A minibinder against a Bacteroidota response regulator

A methionine sits in the middle of the site on this target, a response regulator from Bacteroidota (possibly one domain of it), on a helical face ringed by mostly acidic residues. The complexes were modeled, so every structure and binding outcome here is a prediction rather than a measurement.

Target: MIKLLWIDDNLDHDLTEKRMALYMEDDIDPHFARDATEAYYRLREDAFDVVIVDLRLPPGPDDMWNEHRDNGVQKYGHVLLSIVKGEMNGHFQHLHATRFGVFTIEAVEENPGLFLPPINLPEANFKMKTHAYYEDAFLDFIRNLNGS

Starting binder: MSEEDLEKYKEEKEIARKYLKKHFGSEEALDEFLDRLFEKGKGDPNKIIQTLENLKEKEPEIAEDLEEFIEYIKENPKKVKKVIKAHKKYKKEQ

Predicted starting complex, target first:
Amino acid sequence: MIKLLWIDDNLDHDLTEKRMALYMEDDIDPHFARDATEAYYRLREDAFDVVIVDLRLPPGPDDMWNEHRDNGVQKYGHVLLSIVKGEMNGHFQHLHATRFGVFTIEAVEENPGLFLPPINLPEANFKMKTHAYYEDAFLDFIRNLNGS
Amino acid sequence: MSEEDLEKYKEEKEIARKYLKKHFGSEEALDEFLDRLFEKGKGDPNKIIQTLENLKEKEPEIAEDLEEFIEYIKENPKKVKKVIKAHKKYKKEQ
Repeated sequence: MIKLLWIDDNLDHDLTEKRMALYMEDDIDPHFARDATEAYYRLREDAFDVVIVDLRLPPGPDDMWNEHRDNGVQKYGHVLLSIVKGEMNGHFQHLHATRFGVFTIEAVEENPGLFLPPINLPEANFKMKTHAYYEDAFLDFIRNLNGS
Repeated sequence: MSEEDLEKYKEEKEIARKYLKKHFGSEEALDEFLDRLFEKGKGDPNKIIQTLENLKEKEPEIAEDLEEFIEYIKENPKKVKKVIKAHKKYKKEQ
């Protein structure tokens, strides 16, 4: 059983469809967060086997993002990953066995910072949404992350 | 696939759409869900019911419509079994 957190604000169409498709899989226990605030607290409070994040994620209502807003930050999925991976010896040490992936519309070449400290994302853990048109490719991505 | 089998498959998909279509953003998305649901059935309507019961538990906002679809399947097991078989034939010919 793969405990999955999928962090994506998906603009209201297809989310229910994707939730039901995930729930139909016997080996996946899906959980969802729609902004960086919700995701932060879910990650702070729970352990997951796999976490996938969309880079273009809204910050949500918490004032913890205020300095990022003031500095013009656009990609709160990236900020979230930086915070979580940067605190693996602290607030997020319960996630030490967790596999992190990025599932986004953006190209890998536009996001070189993902592959640098503190995130250090393996290149295999990045998937463009356009390369997973069908749910089979998305489900394979999740399962491959878990087995990595 | 015979024309009769194809018509039964299409008819049952239209019935399923009546219960579920408002929860899907497109007919293609609903068809993909139904295809996956029927595949899990493997010739047994009871496996479909078990899958839908789990979805009903996980997605309470659509639970009433899922329950209505479950009751349809329980009341029409032979018809639904024929649809699962027709679905397999349709997919092999694709």

That methionine was M20, with Y23 and M24 a turn further along. Mutations below are always in the 94-residue binder, and the residues they touch are the target's. Each mutant was made from the baseline, the best design up to that point.

K58Q and E59A changed the end of binder helix 3 and the following loop, where K58 lay against Y23 and E59 against R19 and Y23. After these mutations, the binder was predicted to bind more loosely. It had no reliable placement, perhaps because shorter side chains covered Y23 less well.

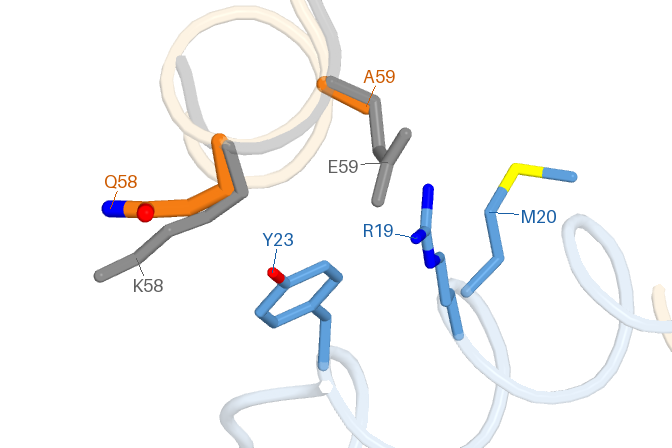
K58Q and E59A overlaid on the baseline pose near target R19, M20 and Y23, with old side chains gray, new ones orange and target residues blue. Throughout, dashed lines are the polar contacts of just the one model drawn; the description keeps to bonds found in a majority of the models.

T51I and I62M altered a helix 3 threonine that grazed M24 and a helix 4 isoleucine that rested on M20. Predicted engagement of the target intensified greatly, and this became the baseline. I51 packed against M24, M62 kept the M20 contact, and binder H23 gained a backbone hydrogen bond to T16. Better nonpolar cover for the methionines probably helped, though the credit cannot be divided.

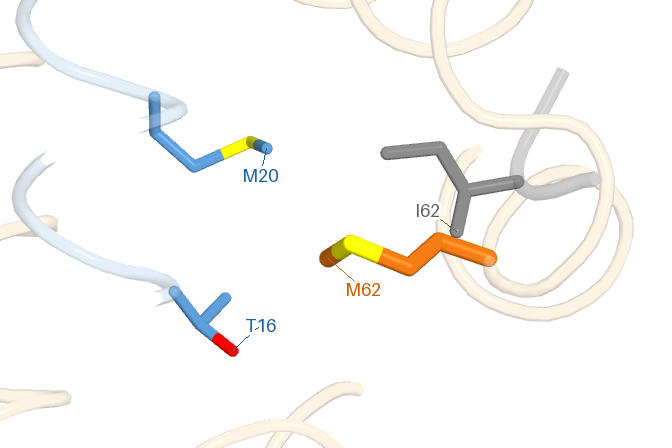
I62M with target T16 and M20.

A29I, F33D and L37E ran along helix 2, where A29 touched E17, F33 both methionines and L37 just M24. The predicted affinity trailed the baseline's by a long way. No convincing complex formed, plausibly because carboxylates had replaced the greasy side chains over the methionines.

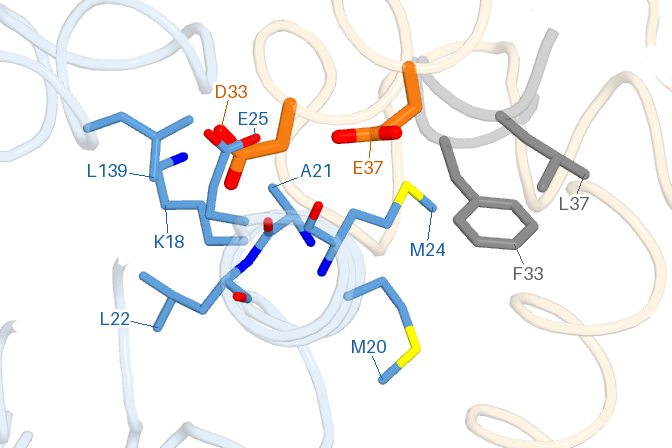
F33D and L37E overlaid on the baseline pose near target M20, M24 and E25.

Y19F in helix 1 and E27D in helix 2 changed residues with no steady target contact. Predicted affinity was essentially retained, and the baseline stood. Neither conservative replacement engaged the target either.

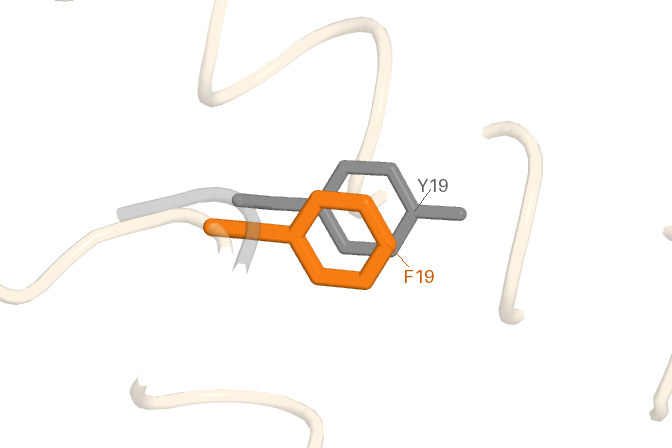
Y19F, with no target residue close enough to draw.

E28D, K58T and E59N came together. E28 had hydrogen-bonded to Y133, K58 lay on Y23, and E59 paired with R19 while touching M20 and hydrogen-bonding to Y23. The mutant was expected to bind far more loosely. D28 hardly reached Y133, and although T58 still met Y23, N59 lost it, keeping M20 and a hydrogen bond to R19. Shortening all three may have cost too much contact with the tyrosines.

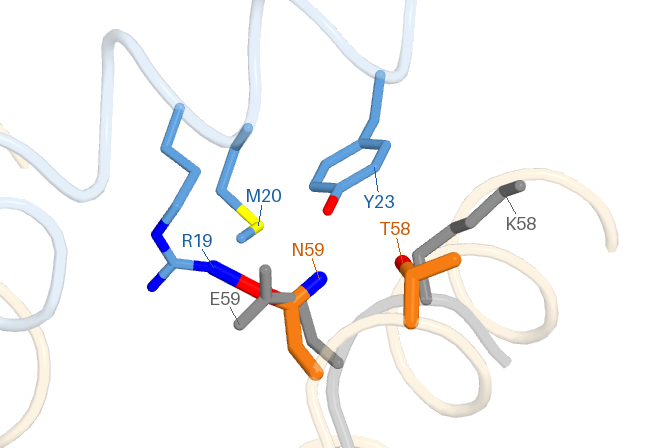
K58T and E59N with target R19, M20 and Y23.

K8E, F38I and L66F, in helices 1, 2 and 4, replaced residues that made no lasting contact with the target. Modeled engagement strengthened, and all three were carried forward. Only F66 reached the target, packing on M20, while binder M62 picked up T16. The larger ring may have filled space beside the methionine, though the other mutations could have acted through the fold.

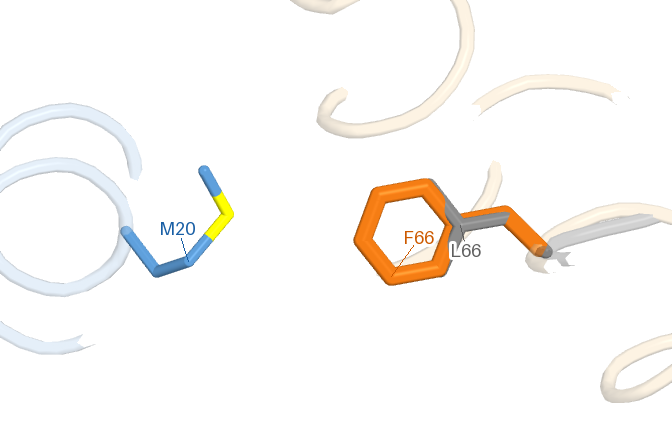
L66F with target M20.

F33Y, E59I and F66L altered the ring over both methionines, the partner of R19 and Y23, and the new contact with M20. Computed affinity fell far short of the baseline's. Y33 kept its packing, but I59 could make no polar bonds, L66 let go of M20, and the binder's backbone bonds to H13 and T16 were lost. Any of these might have contributed.

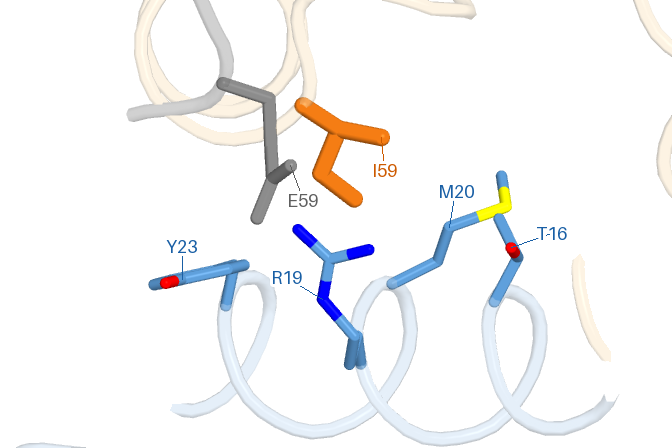
E59I with target T16, R19, M20 and Y23.

H23S, R36N and K40F replaced the helix 1 residue bonded to T16 and two basic residues in helix 2. R36 had paired with E25 and D136, K40 with E25, and both leaned on M24. Predicted affinity was greatly diminished. The model found no dependable pose, as might follow from removing two positive charges facing an acidic rim.

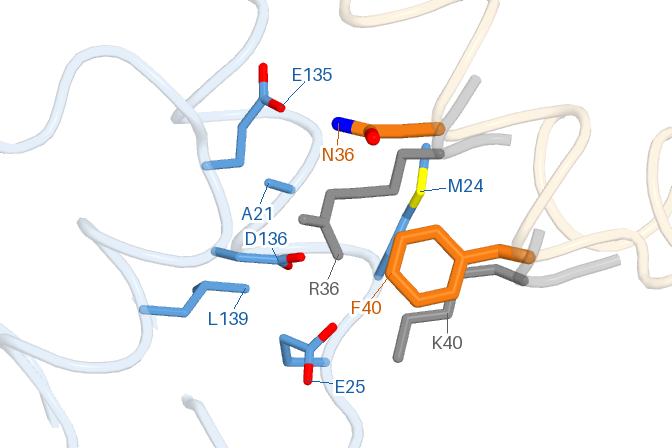
R36N and K40F overlaid on the baseline pose near target M24, E25 and D136.

L55M and K58M changed helix 3, where L55 touched M20 and Y23, and K58 touched Y23. The resulting binder was predicted to hold on less tightly. Both methionines kept those contacts and M55 added M24, but binder I51 lost M24, suggesting that M55 had displaced a useful neighbor.

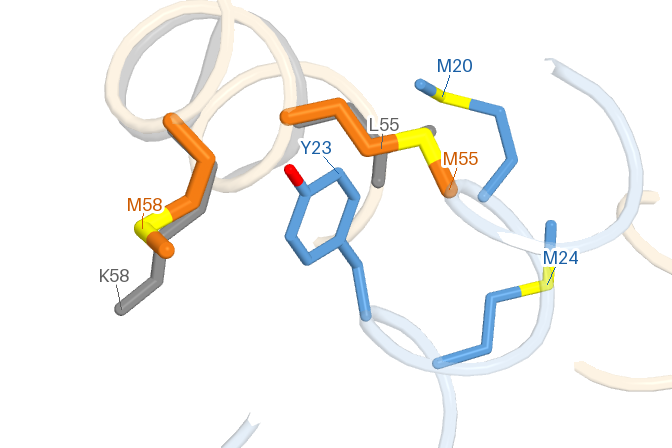
L55M and K58M with target M20, Y23 and M24.

E32R, L37D and E59N replaced a helix 2 glutamate lying against Y134 and close to the like-charged E135, the leucine on M24, and the glutamate spanning R19, M20 and Y23. Predicted engagement intensified, giving a new baseline. R32 formed salt bridges with E17 and E135, so repulsion turned to attraction is the likeliest explanation. N59 hydrogen-bonded to R19, and binder E61 took over that salt bridge. D37 scarcely met M24 and F66 left M20, so neither contact appeared essential. Evidently an acid at 37 or asparagine at 59 could be tolerated, despite their part in earlier losses.

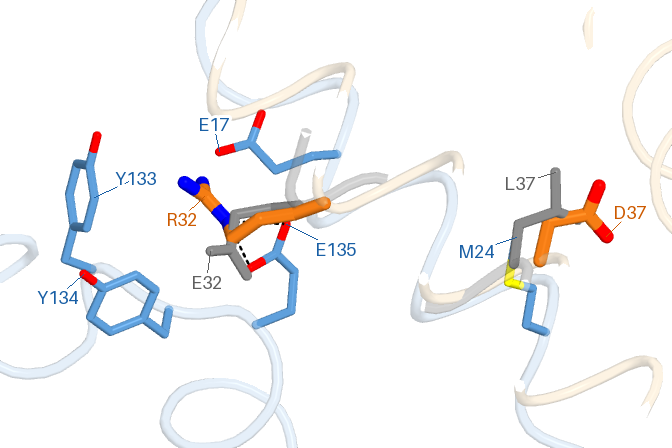
E32R and L37D with target E17, M24, Y134 and E135.

R32S, R36E and L55A altered the arginine bridging E17 and E135, the arginine paired with D136, and the leucine on M20 and Y23. The expected affinity lagged far behind the baseline's. No clear pose emerged, probably reflecting lost charge pairing and lost packing together.

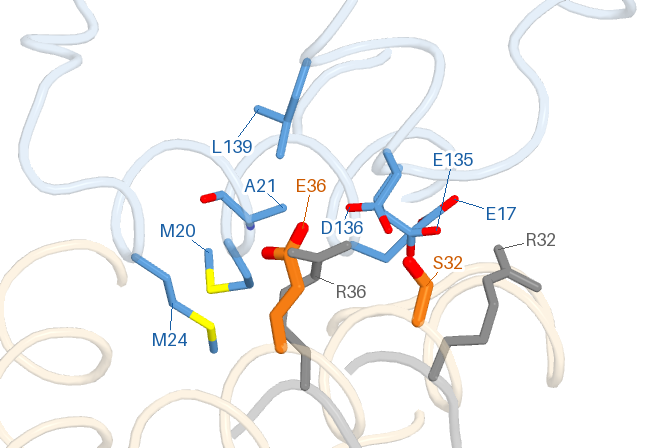
R32S and R36E overlaid on the baseline pose near target E17, E135 and D136.

F24L, G25L and I51V changed the isoleucine on M24 and the loop after helix 1, where binder F24 covered T16 and E17, and both F24 and G25 made backbone bonds to H13. Predicted affinity dropped steeply. V51 and L25 both found packing partners, but L24 barely met E17 and the backbone bonds to H13 and T16 disappeared. The extra packing apparently could not replace a closely seated loop.

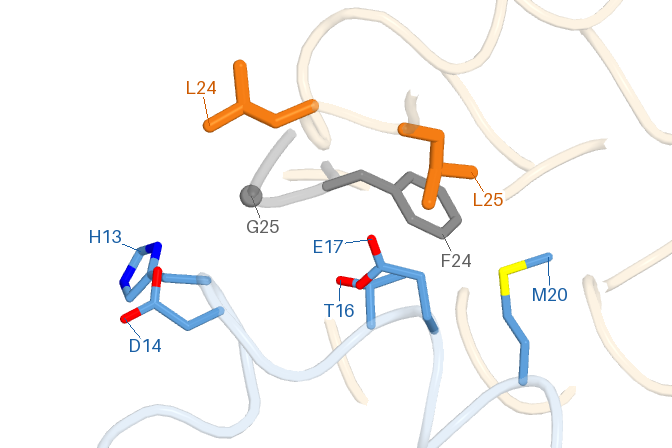
F24L and G25L with target H13, T16, E17 and M20.

I51Y, L55R and M62T replaced the residues touching M24, the M20 and Y23 pair, and T16, respectively. This binder was expected to bind much more weakly. It had no settled position, perhaps because a bulky ring and a charge fitted the nonpolar patch poorly.

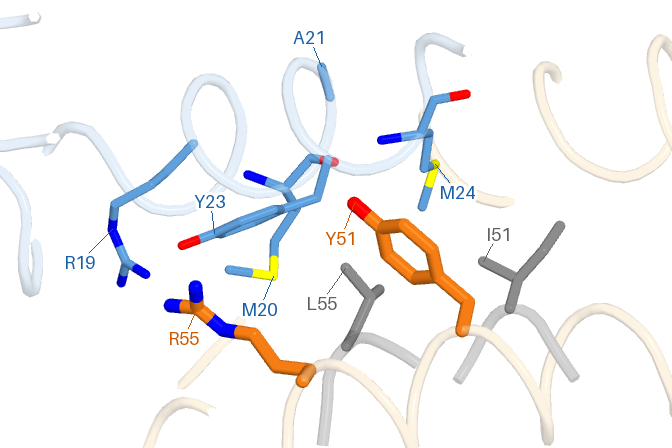
I51Y and L55R overlaid on the baseline pose near target M20, Y23 and M24.

G25R, L55F and M62F enlarged the glycine bonded to H13, the leucine on M20 and Y23, and the methionine on T16. Modeled engagement waned sharply. Both rings packed on M20, and R25 met D14 and E17, but the backbone bonds to H13 and T16 again vanished. The loop may have had no room for a side chain at 25.

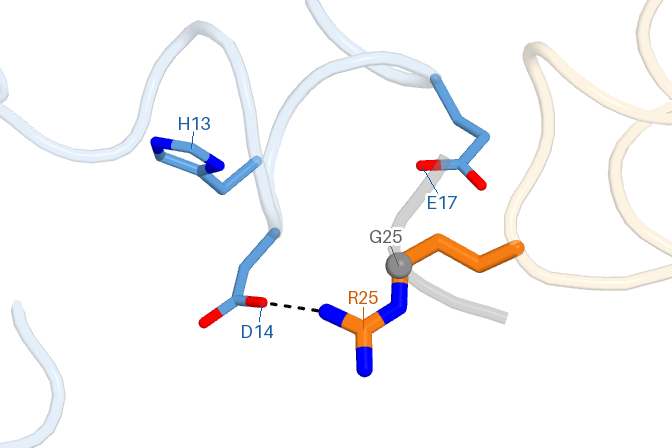
G25R with target H13, D14 and E17.

H23R and R32E changed the histidine whose backbone bonded to T16 and the arginine between E17 and E135. The computed affinity was far below the baseline's. No credible complex was found. E32 presumably restored the repulsion, but earlier designs had docked with it, so H23R or the altered surroundings probably mattered too.

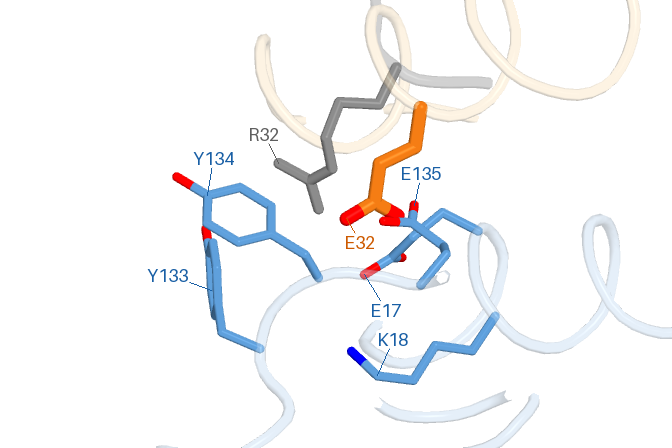
R32E overlaid on the baseline pose near target E17, Y134 and E135.

A29H and I51D replaced the alanine against E17 and the isoleucine against M24. Predicted affinity was much reduced. H29 hydrogen-bonded to the backbone of D14, but D51 made no steady contact and binder F24 lost its bond to H13. A carboxylate was probably a poor partner for M24, and histidine may have crowded the loop.

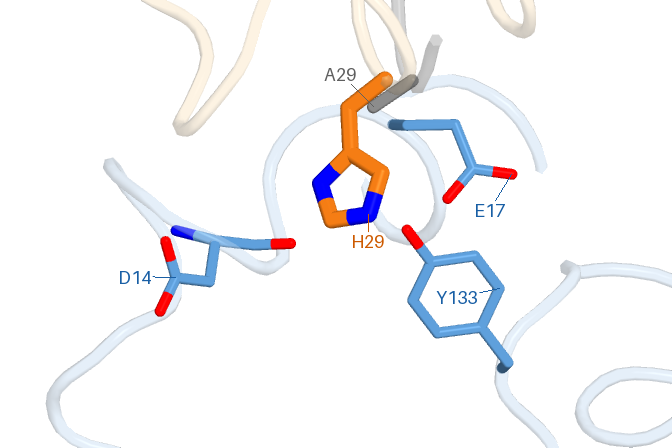
A29H with target D14, E17 and Y133.

F24N and K40H altered the loop ring over T16 and E17 and the lysine that touched M24 and paired with E25. After them, the binder was predicted to bind far more loosely. It could not be placed with confidence, plausibly for want of both the ring and a dependable positive charge.

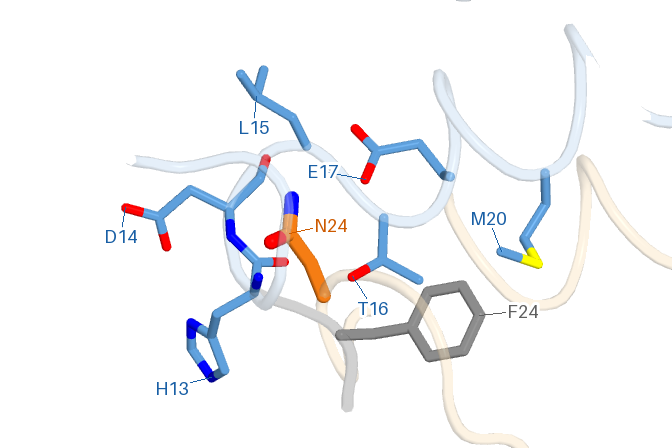
F24N overlaid on the baseline pose near target H13, T16, E17 and M20.

The best design was therefore the E32R, L37D, E59N mutant, which also carried T51I, I62M, K8E, F38I and L66F. Its interface was modeled with confidence, and its predicted binding was far stronger than the starting binder's.

Final binder: MSEEDLEEYKEEKEIARKYLKKHFGSEEALDRFLDRDIEKGKGDPNKIIQILENLKEKNPEMAEDFEEFIEYIKENPKKVKKVIKAHKKYKKEQ

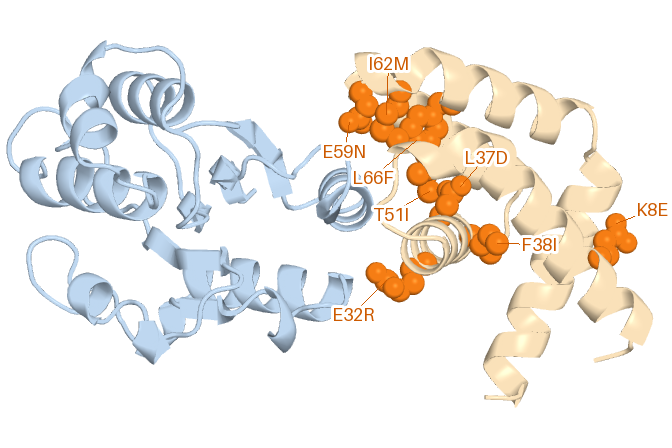
The final complex, with the target pale blue, the binder pale orange and side chains that differ from the start as orange spheres.

Although no mutation was tested alone, the predictions favored a nonpolar center, with binder F33, I51 and L55 covering target M20, Y23 and M24, K58 alongside Y23, and M62 against T16. Around it they favored positive side chains facing the acids: R32 for E17 and E135, R36 for D136, and K40 for E25. Target R19 was served by polar or acidic partners, N59 and E61. The binder's H23, F24 and G25 supplied backbone bonds to T16 and H13, with a small A29 nearby. The changes to avoid, on these predictions, were charges at 33, 51 or 55, loss of the basic residues on helix 2, a smaller side chain at 24, and bulk at 25.